# A nanobody against dTDP-4-dehydrorhamnose 3,5-epimerase

The starting design, a 115-residue nanobody, sat against a strand and two loops of bacterial dTDP-4-dehydrorhamnose 3,5-epimerase, using all three CDRs and some framework. Every structure and outcome described here was computed, not measured.

Target: MSVAHVVVTPLKRVSVDGGDVMHAMKCGDPGFAGFGEAYFSSIERGAVKAWKRHLRMTLNLVVPVGKVRFVLIDDDGAMREELLGPDRYARLTLPPGIWFGFSGLAAPYSLVLNLADIPHDPGEVERKPESEFPIQWESKA

Starting nanobody: EVQLVESGGGLVQTGDSLRLSCAASGSTLGNALAAWFRQAPGKQRELVARVFGESDTDYADFAKVRFTISRDTAKQTVYLQMSSLRPEDTAVYYCAVVRKAKTYWGQGTQVTVSS

This is the structural model for those sequences.
């Protein structure tokens, strides 16, 4: 799977009194492959969570709070980088077979909504240490 | 399996230019992430520059103006053009390439910049 198949879909954010309506996903949207589970991950500024690869899961990621840097690497060694948050409000769609990691860029934390097409299955997840790929994560604010 | 050989280092004076080369064998570079790192004595290895995608590049702050990374896929080579060298650029420079979920490193080339 090539990183060229990773899709970033701009998302609607509707301003209303008392707070915004921040759209995430509809079943007809690009990147929807079914619903298995949804959950939030939090990440503090300067923290890094890397590296994971799903062999079967299609993962849709949205950052409604903070700012998160995603780094994506395929088996050909090609890389993509995407910065997401309320200032660039979009959904990142990861097909199976892509290595990914991410770092938090905002204090006190950033929030990542995870929308997976299958439930968690440790048998389809591969992991590598953060040091495996030559990424110098931006640790300064 | 990828093998990387750096060359082009040496002793130069402040203000000089050097071009480092990283020759890859055993696999094609393609659009793979490739990077130059450096390590001065007593310091941690630090990123200098990355090339990824067809022509996308990124640089450490100290390198943004003075250094240029590029690659030549026909020659299977990644380059680091260094200009306006300063004594603080003295380090061993390492090439790294990512292929098939592994990072491959060269043995490094010494750059020494005298006053």

Numbering is sequential along each chain rather than by an antibody scheme. Binder L33, F37, V98 and T103 gathered around target P134, while binder L33 and F52 leaned on target M79. CDR3 made hydrogen bonds to target D75, D76, K128 and E132. Each round altered the incumbent, the best design so far.

## The surface around target M79 and P134

Round 1 examined T103Y, and the prediction was greatly reduced binding. In CDR3, the threonine had touched target P134 and hydrogen-bonded to E132 through both backbone and side chain. The variant had no reliable pose. Tyrosine's hydroxyl lies much farther from the main chain, and its ring probably did not fit.

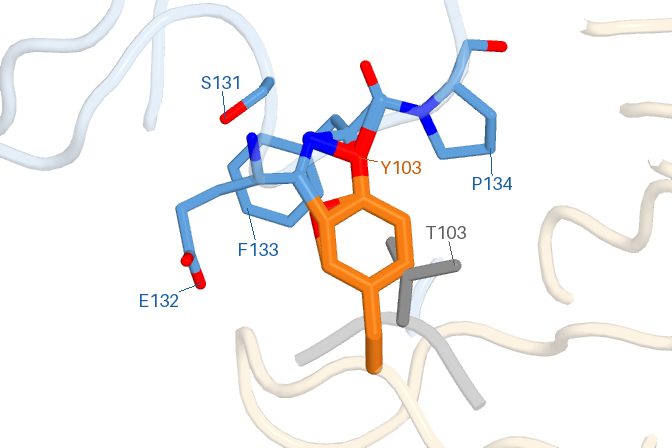
Binder T103Y near target E132, F133 and P134, with the old side chain gray, the new one orange and target residues blue. Throughout, dashed lines are the polar contacts of just the one model drawn; some don't hold up in repeat predictions, and the text doesn't count them.

In round 2, the modelled interaction of L33Y/A96G/A101V lost much strength against the incumbent. Binder L33 in CDR1 had contacted target M79 and P134, and A101 had rested on target W99 and K128; A96 had no steady contact. No dependable pose emerged. Added bulk at either contact could have been responsible.

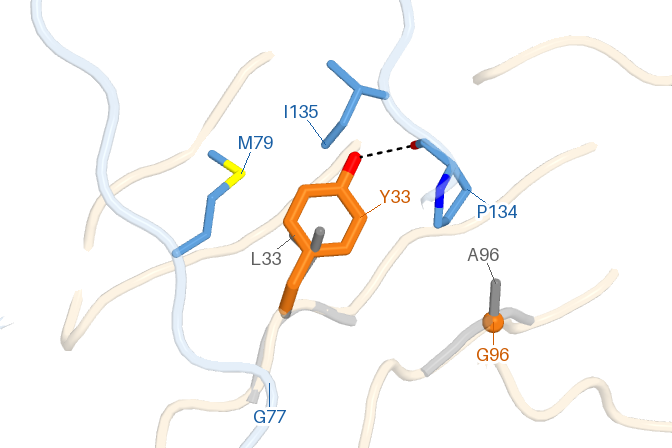
Binder L33Y and A96G, with target G77, M79, P134 and I135.

Introducing R50Q/F52M/A96E in round 3 sharply lowered predicted affinity. In CDR2, R50 had formed a salt bridge with target E81, though close to the like-charged R69, and F52 had covered M79. Glutamine gave up that charge, while E96 put an acid at a probably inward-facing position. With the pose uncertain, these effects could not be separated.

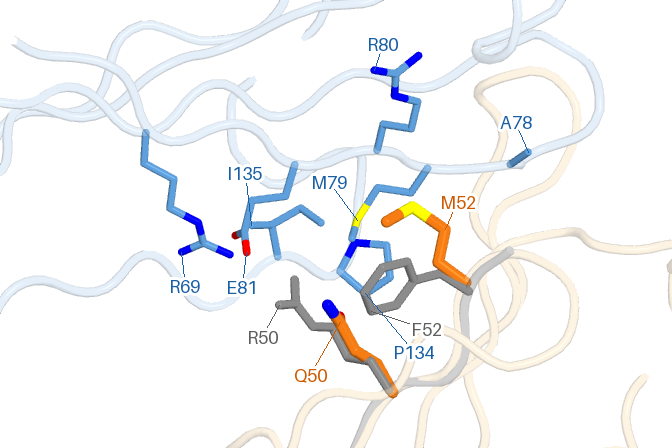
Binder R50Q and F52M laid onto the earlier design's pose, with target R69, M79 and E81.

For F52M/G53R/R99D in round 4, the computation gave far weaker binding. Binder F52 had lain against target M79, G53 had grazed it, and R99 had hydrogen-bonded to the backbone of D76. The variant could not be placed reliably. An aspartate beside the target's acidic loop may have been repelled, although the CDR2 changes could also have mattered.

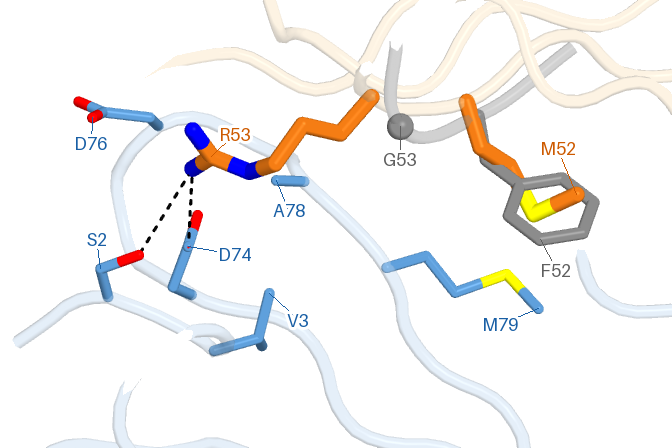
Binder G53R and F52M, with target D74, D76, A78 and M79.

Round 5's F52V/V98P/T103V variant was expected to bind much less avidly than the incumbent, and its placement was unresolved. Binder V98 had nestled against target G77, F133 and P134, and proline may have distorted CDR3 there. Valine lacked the hydroxyl with which T103 bonded to target E132, and offered M79 less surface than F52 had.

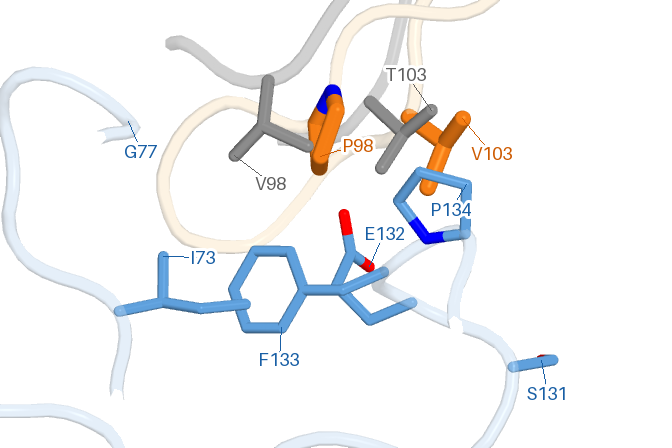
Binder V98P and T103V laid onto the earlier design's pose, with target G77, E132, F133 and P134.

Round 6 tested L33K alone, with a prediction of severely reduced binding. The leucine's backbone bond to target G77 and its packing on M79 and P134 gave way to no credible pose. Burying a charge against those nonpolar residues was probably too costly.

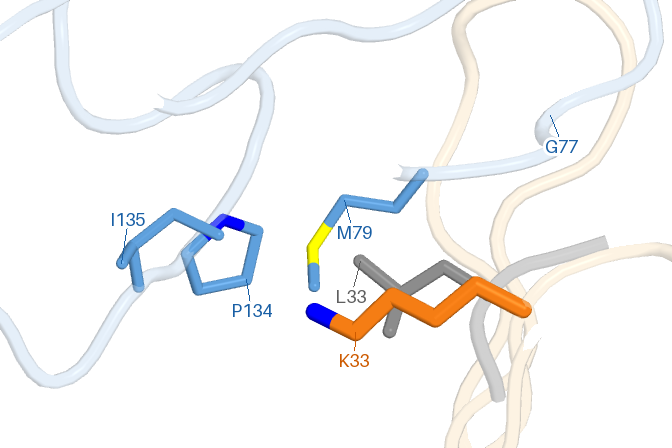
Binder L33K, with target G77, M79, P134 and I135.

## The acidic loop at target D75

In round 7, the computed interaction of F52D/K100T/K102P fell far below the incumbent's, leaving no trustworthy pose. Binder K100 had shared a backbone bond with target D75, and K102 had brushed E132 and F133. The variant removed two positive charges near these acids, stiffened CDR3 and put an acid where F52 had met target M79. Any of these could have hurt.

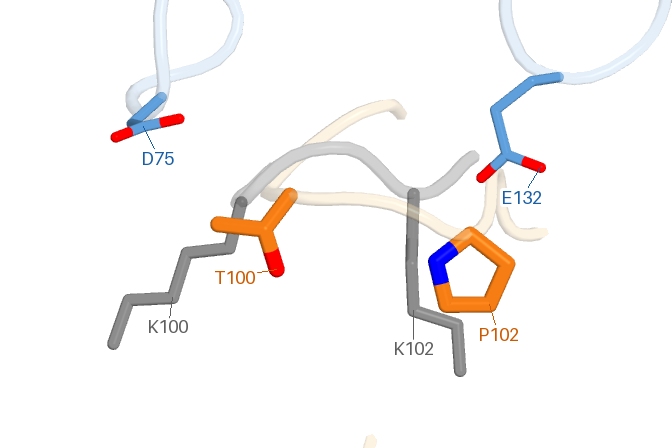
Binder K100T and K102P, with target D75 and E132.

Introducing K100R in round 8 left predicted affinity about the same. Arginine kept the positive charge and the backbone bond to target D75, which needs no particular side chain. Binder A101 lost its packing on target K128 without evident cost. The starting design remained the incumbent.

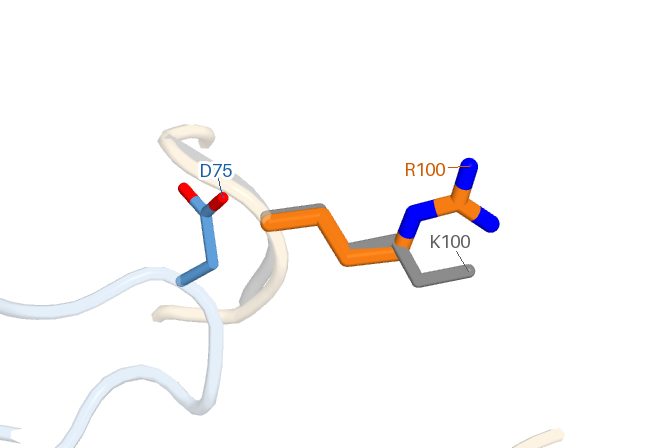
Binder K100R beside target D75.

## CDR1 along the target strand

Computed binding for L33P in round 9 was much weaker, with no settled pose. Proline is nonpolar, but it lacks an amide hydrogen and constrains the main chain. It may have disrupted the backbone pairing with target G77 while shortening the reach toward M79 and P134.

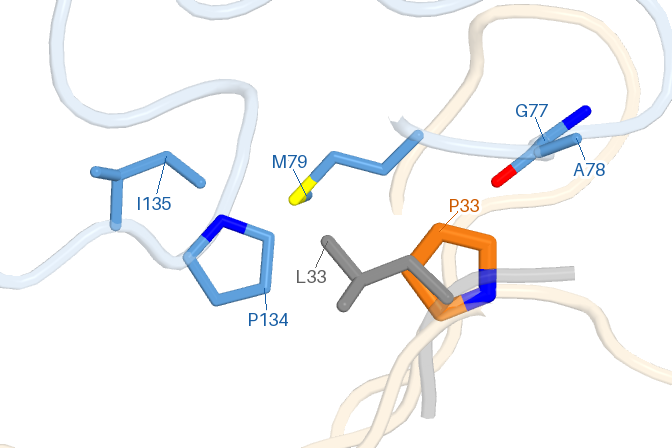
Binder L33P, with target G77, M79 and P134.

The N31L/L33M/K102R variant of round 10 was predicted to bind less avidly than the incumbent. Binder M33 preserved the leucine's contacts and also reached target I135, and R50 gained packing on M79. Binder L31 only skimmed target G77 and A78, while R102 remained as peripheral as the lysine. The contacts did not explain the decline.

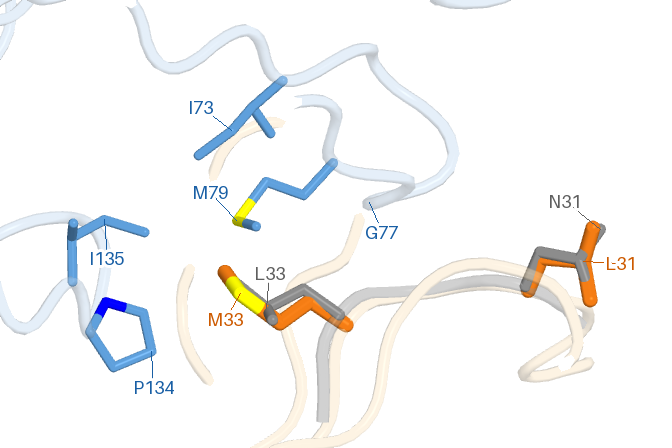
Binder L33M and N31L, with target G77, M79, P134 and I135.

## The tip of CDR3

Round 11 examined A101G, and the prediction was enhanced binding. Glycine gave up the alanine's packing on target W99 and K128 but kept the backbone bond to K128. Binder A35 gained contact with target P134 as T103 lost it. Removing the methyl group may have let the loop turn more comfortably. This variant became the incumbent.

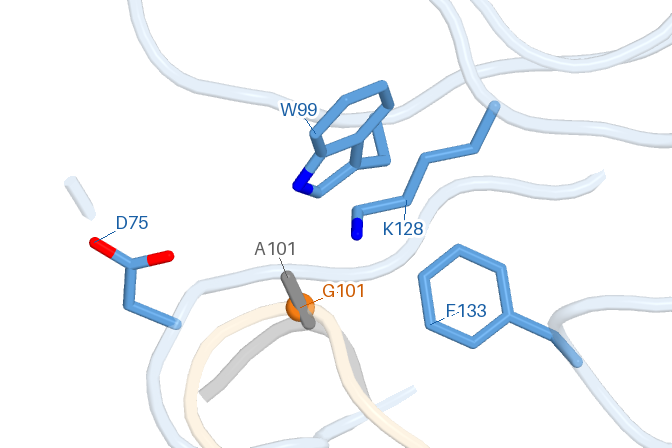
Binder A101G, with target D75, W99, K128 and F133.

In round 12, the modelled interaction of F52T/R99W/K100R gained strength over the incumbent. Binder T52 still touched target M79 and added a hydrogen bond to its backbone. Binder W99 lay against target D76, giving up the arginine's hydrogen bond and the salt bridge it made in the incumbent. R100 now bridged to D76 instead and packed on D75. Contact with target P134 returned from binder A35 to T103.

Since K100R alone had been neutral earlier, the gain probably involved the other substitutions or the combination. All three were carried forward.

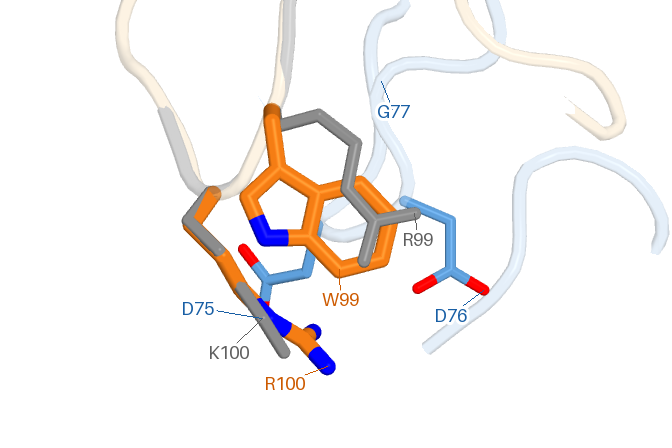
Binder R99W and K100R, with target D75, D76 and G77.

## The rim of the interface

Introducing N31K in round 13 kept predicted affinity roughly level. Like the asparagine, the lysine made only glancing contact with target A78, so its charge probably faced solvent. It was not retained.

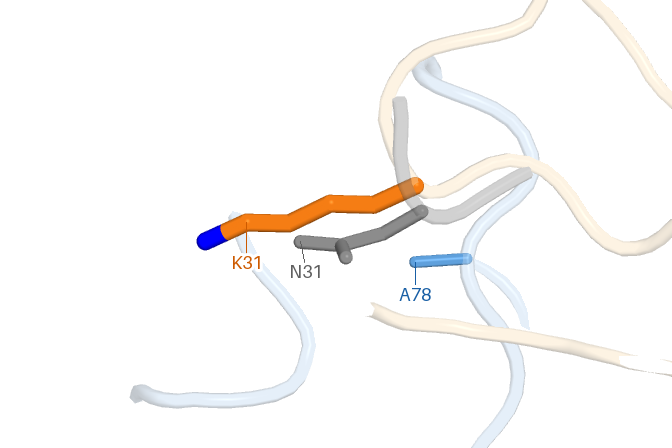
Binder N31K beside target A78.

For T52R/W99S/T103D in round 14, computed binding was far weaker and the pose indeterminate. Arginine was much longer than the binder threonine at target M79, and serine offered D76 little of the tryptophan's surface. Aspartate replaced the hydroxyl bonded to target E132 with a like charge. Each was a plausible liability, but none was isolated.

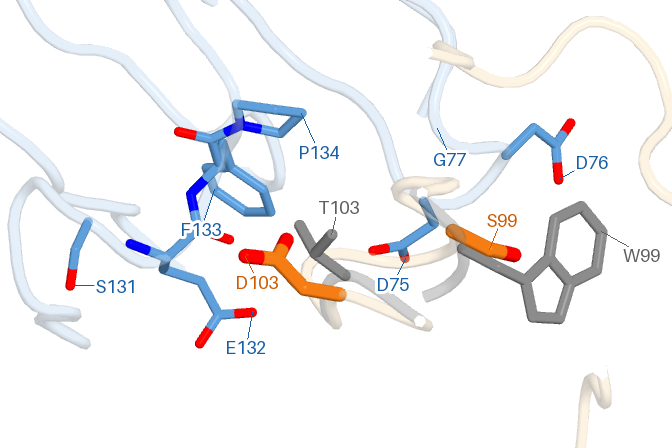
Binder T103D and W99S laid onto the earlier design's pose, with target D76, E132 and P134.

Round 15's A34M/S55G/K102Q variant was expected to bind more avidly than the incumbent. Binder positions 34 and 55 had no steady target contact before or after, and Q102 brushed target K128 as well as E132 and F133. Binder A35 and L47 gained packing on P134, while T103 lost it. Also lost were binder A32's contact with target G77 and T52's hydrogen bond. The gain may have reflected reseating of the loops, with no single substitution identifiable as its cause. All three were kept.

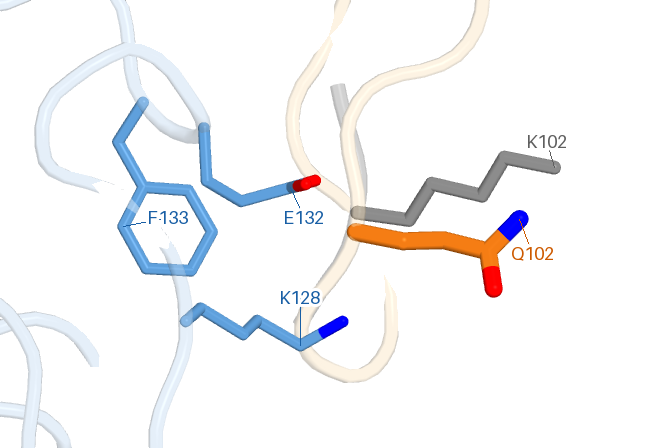
Binder K102Q, with target K128, E132 and F133.

## The assembled interface

The best design, from round 15, carried A34M/F52T/S55G/R99W/K100R/A101G/K102Q. It had a confidently modelled interface and far better predicted binding than the start.

Final nanobody: EVQLVESGGGLVQTGDSLRLSCAASGSTLGNALMAWFRQAPGKQRELVARVTGEGDTDYADFAKVRFTISRDTAKQTVYLQMSSLRPEDTAVYYCAVVWRGQTYWGQGTQVTVSS

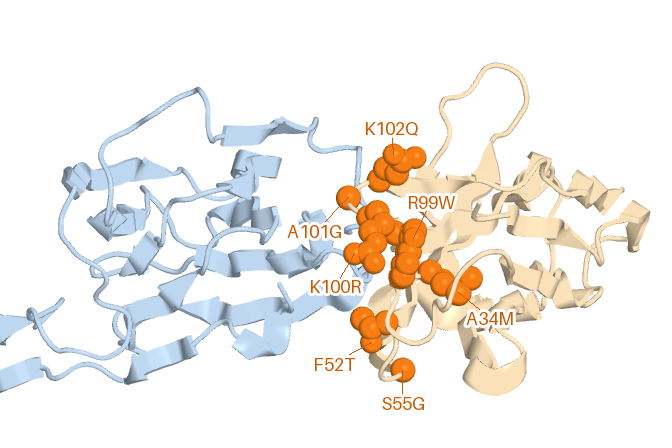
The final complex, with the target pale blue, the binder pale orange and side chains that differ from the start as orange spheres.

The predictions favored a nonpolar cradle for target P134, supplied by binder L33, A35, F37, L47 and V98, with R50 and T52 against target M79. Backbone hydrogen bonds ran from binder 33, 100, 101 and 103 to target G77, D75, K128 and E132, respectively. Salt bridges seemed less essential, since those to target E81 and D76 did not persist in the final model.

At binder 33, the preference was leucine, with charge and proline to be avoided. Position 103 suited threonine, small and able to bond to the target backbone, and position 101 did best as glycine. A large side chain at 99 and a basic one at 100 suited the target's acidic loop, while 31 tolerated either asparagine or lysine. Acids at binder 52, 99 or 103 and prolines in CDR3 appeared only in poorly predicted combinations, which argued for caution without establishing individual blame.